The target was a chemotaxis phosphatase CheX-like domain-containing protein from a Gammaproteobacteria bacterium.

Target sequence: MSNFIIPKKLEVQQMLGMLYDGEIDVEESDVLSTDAGSKTRVAVYIDDNDQPVCACTCDFPFTAYAGGALTKIPKAGAEEAANNGDFSEMMLSNLNEVMNICSRLFMSSKTPHLRLDKTYGTPDEAPETVTGMLSGTLAKAGFQVKIDGYGSGKLSFVAT

Starting minibinder sequence: HELTPNERFFRDSFASVGRALEELIKEVEESGDNSEATRKKHLFKLTLIIQSYERYKKLEKAYL

Predicted complex (target, then binder):
Amino acid sequence: MSNFIIPKKLEVQQMLGMLYDGEIDVEESDVLSTDAGSKTRVAVYIDDNDQPVCACTCDFPFTAYAGGALTKIPKAGAEEAANNGDFSEMMLSNLNEVMNICSRLFMSSKTPHLRLDKTYGTPDEAPETVTGMLSGTLAKAGFQVKIDGYGSGKLSFVAT
Amino acid sequence: HELTPNERFFRDSFASVGRALEELIKEVEESGDNSEATRKKHLFKLTLIIQSYERYKKLEKAYL
């Protein structure tokens, strides 16, 4: 049994819907792979003992569209980044804010506290403590997120 | 009394916004460049910080 909450699609939709002016549409989807060689971005959350305990993962389109839409970067630039993975500093900073806000979806008054530690561009960039967590037994949920005015990307939640 | 995990989240998040503002102030103070391009860059960064603050305030009202 996980020590943390795994959000349902409506909770993800409600949270993300507060960040953007346009409509946010969330559907359940497969969980993104964190295997070596995947292009999955990994945001890692740590507990009060500095142990990695949860992660959010996303693909190139989510990085570009969620990061871009937060400050209304032009759609064409976001589409280019979604396709080639060349994200601006602003997109990555904005994504980090989105991932920080998503940490709340793991928590309640009964869960341990967690905080965003670091985001890795791929699982291969993460240290063994993180990849060890990712390879262990986890509660998981995956989502397809459509951001009106931009496009769709994948976001997944995993927890110990 | 102890803060809940969500209360800690908002205090930490607002502290992070404050650090971004402090870093921008330092960048402006250390710049010797008064060009229009540099002023526009600094104003744009300030706008992003204000928007981040406003997003956290909106979330705080909804969740606390």

All structures and effects on binding described here were computed predictions, presumably reasonable but not measured.

The first variant changed Phe9 to Val in the binder's first helix, where the ring had packed against target Asn100, Ile101 and Arg104. It was predicted to associate with the target far less readily than the starting design. No reliable bound arrangement emerged. A short, branched side chain probably could not fill the space that the ring had occupied.

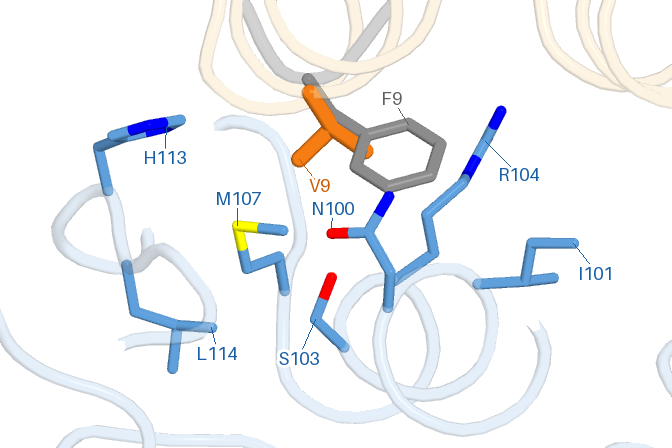
Phe9 to Val laid onto the starting pose near target Asn100, Ile101 and Arg104, with the old side chain in gray, the new one in orange and target residues in blue. Dashes in these pictures mark polar contacts in a single prediction; only those that persist from model to model count as bonds in the text.

The same binder residue, with its contacts to Asn100, Ile101 and Arg104, was next changed from Phe9 to His. Predicted binding dropped sharply, and the complex again could not be modelled with confidence. Histidine is aromatic but smaller and more polar, so the site appeared to need a large hydrophobic surface rather than just a ring.

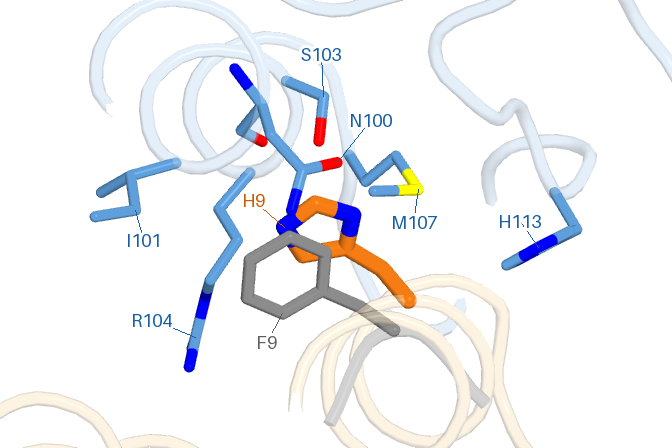
Phe9 to His laid onto the starting pose near target Asn100, Ile101 and Arg104.

In the binder's second helix, Arg55 to Lys replaced a residue that had packed against target Leu70 and formed a salt bridge with Glu97. The predicted advantage lay with the starting design, by a wide margin. The variant had no dependable placement on the target. Since lysine retains the positive charge, the reach or shape of arginine probably mattered.

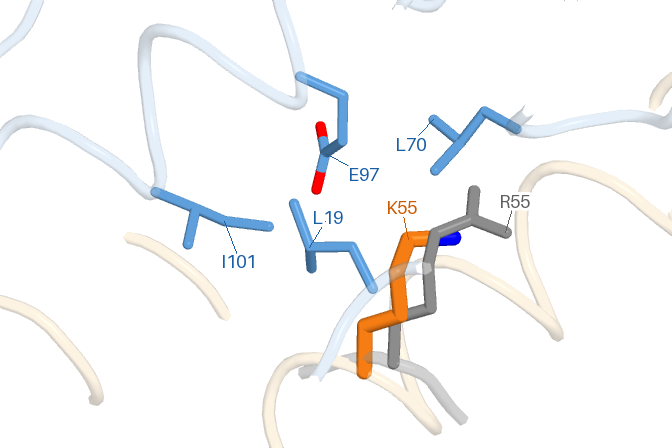
Arg55 to Lys, with target Leu19, Leu70, Glu97 and Ile101.

Leu59 to Thr altered a second-helix residue that had rested against target Met18 and Ile101. Modelled binding was diminished. Threonine only grazed those two residues and nearby Met15 and Leu19, suggesting that it was too short and polar for this hydrophobic patch.

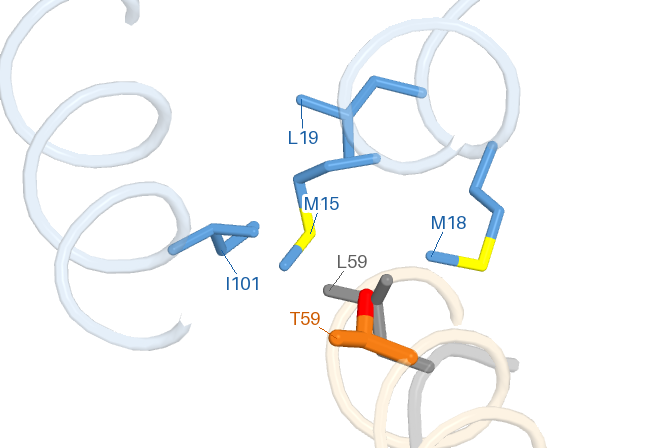
Leu59 to Thr, with target Met15, Met18, Leu19 and Ile101.

Ser52 to Met, also in the second helix, replaced a side chain that had hydrogen-bonded to target Glu97. This was predicted to give a looser binder than the starting design. Methionine made only marginal contact with Glu97, and its nonpolar chain was probably a poor neighbor for a carboxylate.

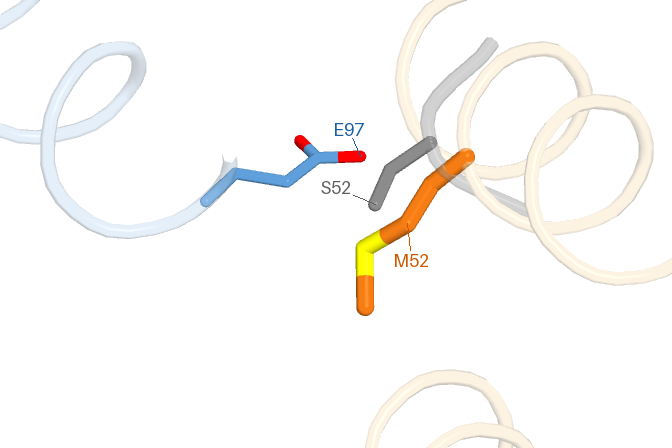
Ser52 to Met, with target Glu97.

In the first helix, Ser13 to Asn changed the binder's hydrogen-bonding partner for target Asn100. The variant was predicted to associate more readily than the starting design and became the best design so far. Asparagine kept the bond, while binder Pro5 gained packing against target Met107 and binder Tyr56 gained a hydrogen bond to Glu97. The longer amide may have met Asn100 at a spacing that let both helices settle better.

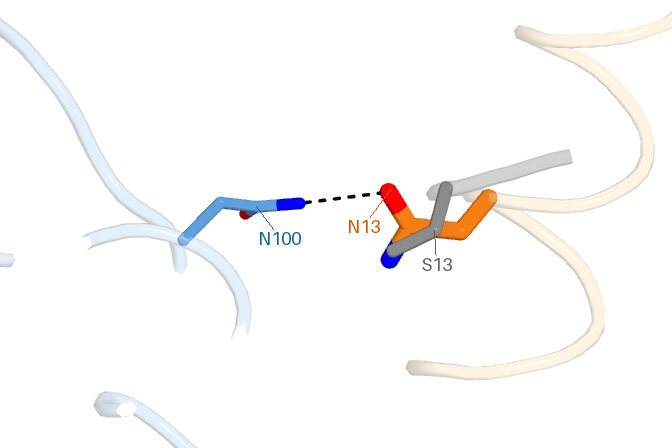
Ser13 to Asn, with target Asn100.

Arg55 to Lys was then tested in the design carrying Asn13, where the arginine still contacted target Leu70 and Glu97. Predicted binding fell steeply. Lysine stayed against Leu70 but formed no salt bridge, and binder Leu48 lost its contact with target Met90. The broad guanidinium group of arginine seemed able to engage Glu97 in a way that a single amine could not.

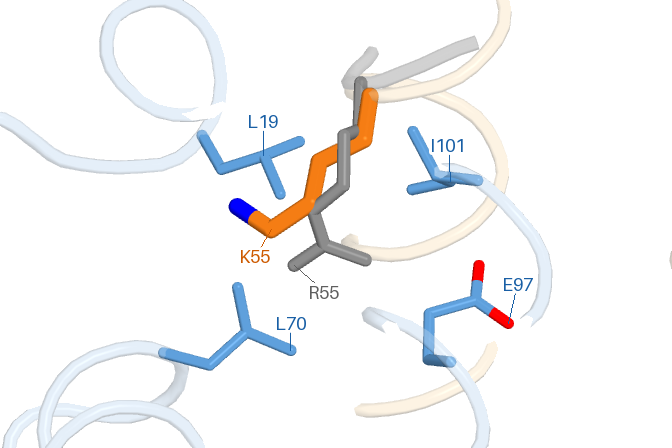
Arg55 to Lys in the Asn13 design, with target Leu19, Leu70, Glu97 and Ile101.

Ser52 to Arg revisited the serine that hydrogen-bonded to target Glu97. Against the best design so far, the predicted advantage went to the variant, and Arg52 was carried forward with Asn13. The contacts did not explain this: arginine only brushed Glu97, and binder Tyr63 lost its packing against target Met18. A general attraction to the acidic side chain, which methionine could not offer, was one possibility.

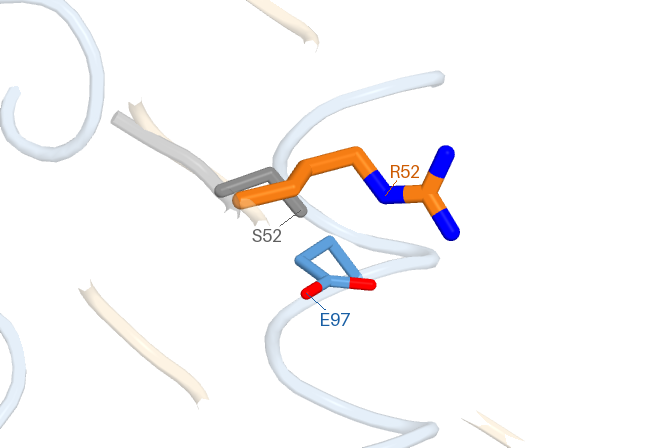
Ser52 to Arg, with target Glu97.

With Arg52 in place, Asn13 to Ser restored the original residue at the position bonded to target Asn100. Computed binding was greatly diminished. Serine still made the hydrogen bond, and binder Leu48 gained contact with target Thr71. However, binder Pro5 lost target Met107 and Ser109, and binder Arg55 lost Leu19. The value of asparagine therefore seemed to lie in how it positioned the binder, beyond the bond itself.

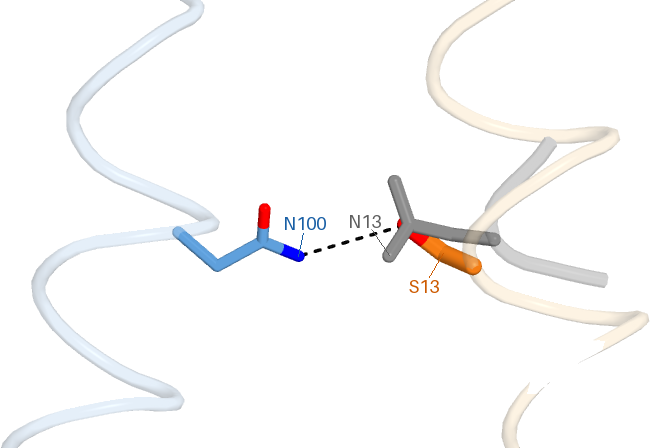
Asn13 to Ser, with target Asn100.

Arg55 to Met replaced a binder residue that by then packed against target Leu19, Leu70 and Ile101 as well as pairing with Glu97. The modelled result was a looser binder than the best design so far. Methionine packed against Leu19, Glu97 and Ile101 but lost Leu70, and binder Arg52 took over the salt bridge to Glu97. That substitute bridge and the remaining packing may explain why the penalty was milder than those seen with lysine.

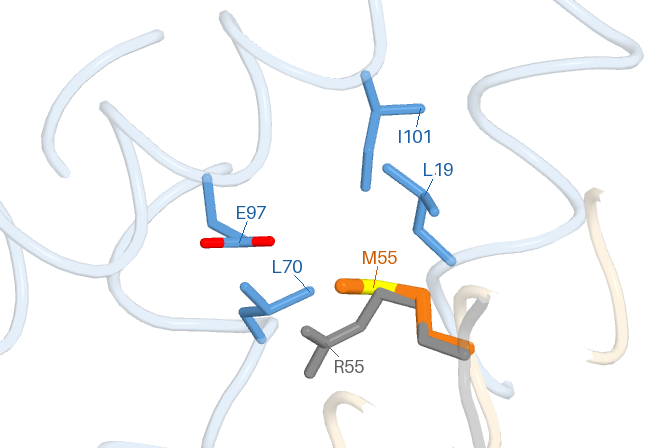
Arg55 to Met, with target Leu19, Leu70, Glu97 and Ile101.

Near the start of the first helix, Asn6 to Pro replaced a residue that had hydrogen-bonded to target Arg104. The variant was expected to associate more readily than the best design so far, and Pro6 was retained alongside Asn13 and Arg52. Proline packed against Arg104 and Ser108. Binder Thr4 gained contact with target Ser109 and Pro5 with Pro112, while binder Phe9 exchanged Asn100 for Met107. Proline is well tolerated in the first turn of a helix, and its rigidity may have held this end against the target's loop.

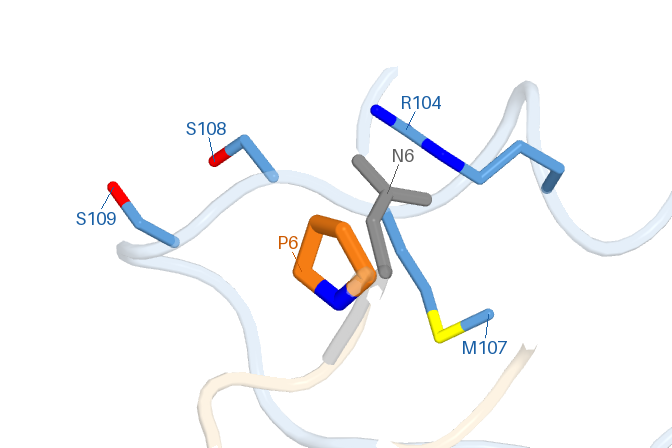
Asn6 to Pro, with target Arg104, Met107, Ser108 and Ser109.

Pro6 to Leu then changed the residue lying against target Arg104 and Ser108. Predicted binding dropped. Leucine kept only Arg104, and the new loop contacts of binder Thr4 and Pro5 disappeared. At the far end, binder Tyr63 traded packing on target Gln14 for Arg104. The compact, rigid ring of proline thus appeared more useful than hydrophobicity alone.

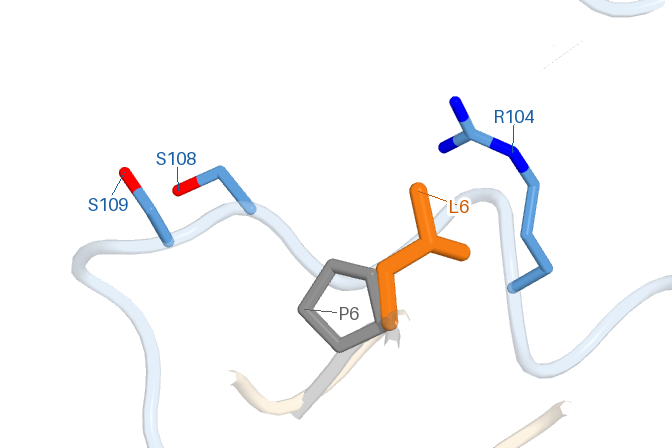
Pro6 to Leu, with target Arg104, Ser108 and Ser109.

Asn13 to Asp exchanged the amide bonded to target Asn100 for a carboxylate of similar size. The best design so far held a large predicted advantage. Aspartate scarcely reached Asn100, binder Arg55 lost target Leu19 and Ile101, and binder Tyr63 lost Gln14. Unlike asparagine and serine, charged aspartate cannot donate a side-chain hydrogen bond, and it may also have been costly to bury.

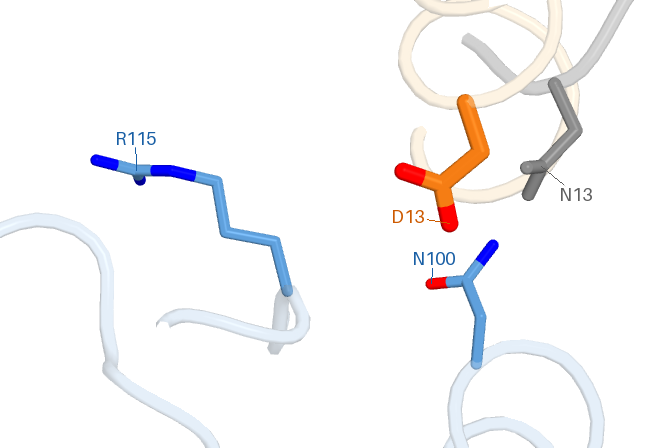
Asn13 to Asp, with target Asn100 and Arg115.

Lys40 to Glu reversed the charge of a second-helix residue that had no persistent contact with the target. Modelled binding was essentially preserved, and the replacement was not adopted. Glutamate made no lasting contact either, consistent with a position outside the interface.

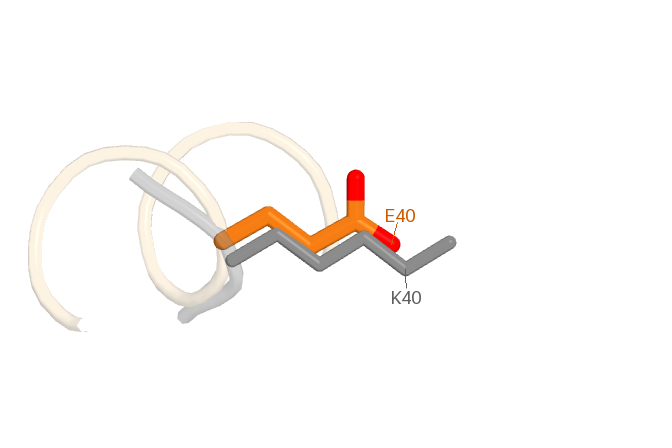
Lys40 to Glu, with no target residue close enough to be drawn.

Tyr63 to Phe altered a residue at the end of the second helix. The tyrosine had packed against target Gln14, Met15 and Met18, with hydrogen bonds from its side chain to the Met15 backbone and from its own backbone to Arg104. The variant was predicted to be neither appreciably tighter nor looser, so Tyr63 stayed. Phenylalanine lost the bond to Met15 but kept the other contacts and added packing against Arg104 and Leu105. The hydroxyl was either dispensable or offset by the extra packing.

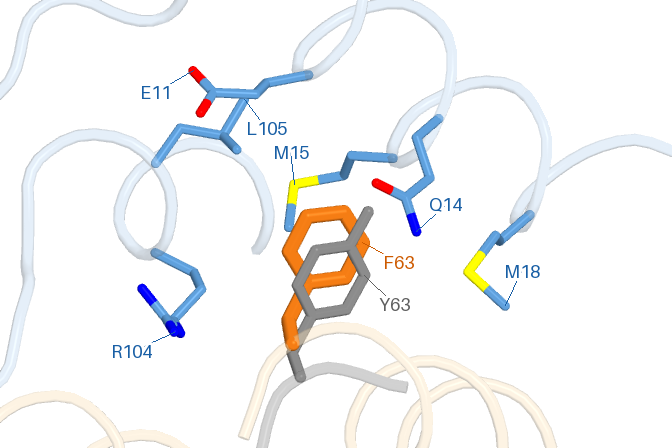
Tyr63 to Phe, with target Gln14, Met15, Met18, Arg104 and Leu105.

Arg52 to Asn replaced the binder arginine that lay loosely beside target Glu97. The variant was predicted to associate less readily than the best design so far. Asparagine likewise made little contact with Glu97, while binder Arg55 lost its salt bridge and Tyr63 lost its packing against target Gln14. Arginine at position 52 may have helped indirectly, through its charge or its influence on neighboring side chains.

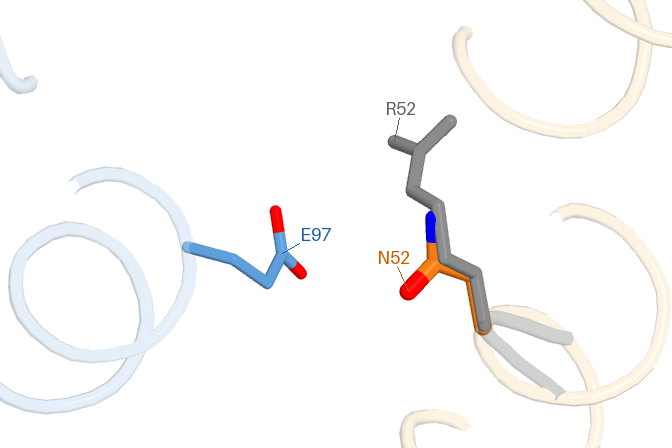
Arg52 to Asn, with target Glu97.

The best design overall combined Asn6 to Pro, Ser13 to Asn and Ser52 to Arg. It was predicted to bind far better than the starting design, with a confidently modelled interface.

Final sequence: HELTPPERFFRDNFASVGRALEELIKEVEESGDNSEATRKKHLFKLTLIIQRYERYKKLEKAYL

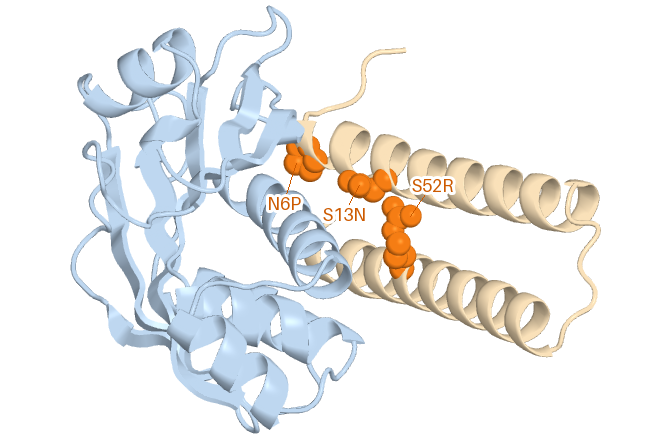
The final complex, with the target in pale blue, the binder in pale orange and the side chains that differ from the start as orange spheres.

The predictions favored a binder with large hydrophobic side chains at two sites: Phe9 against target Ile101, Arg104 and Met107, and Leu59 against Met18 and Ile101. Either tyrosine or phenylalanine served at position 63, beside target Met15 and Met18. Among the polar contacts, they favored the neutral amide of Asn13 at target Asn100, and Arg55 to combine hydrophobic packing with a salt bridge to Glu97. Arginine was also preferred at position 52, for less certain reasons, and proline at position 6, beside the target's loop at Ser108. Binder Arg8 paired with target Asp48, Phe44 and Leu48 covered Met90, and Tyr56 bonded to Glu97 and Asn100, although these positions were never varied.

The predictions disfavored smaller or more polar residues at binder positions 9 and 59, serine or aspartate at 13, lysine or methionine at 55, methionine or asparagine at 52, and leucine at 6. Charge reversal was tolerated at position 40, away from the target, whereas similar charge or size at the interface was no guarantee that predicted binding would hold.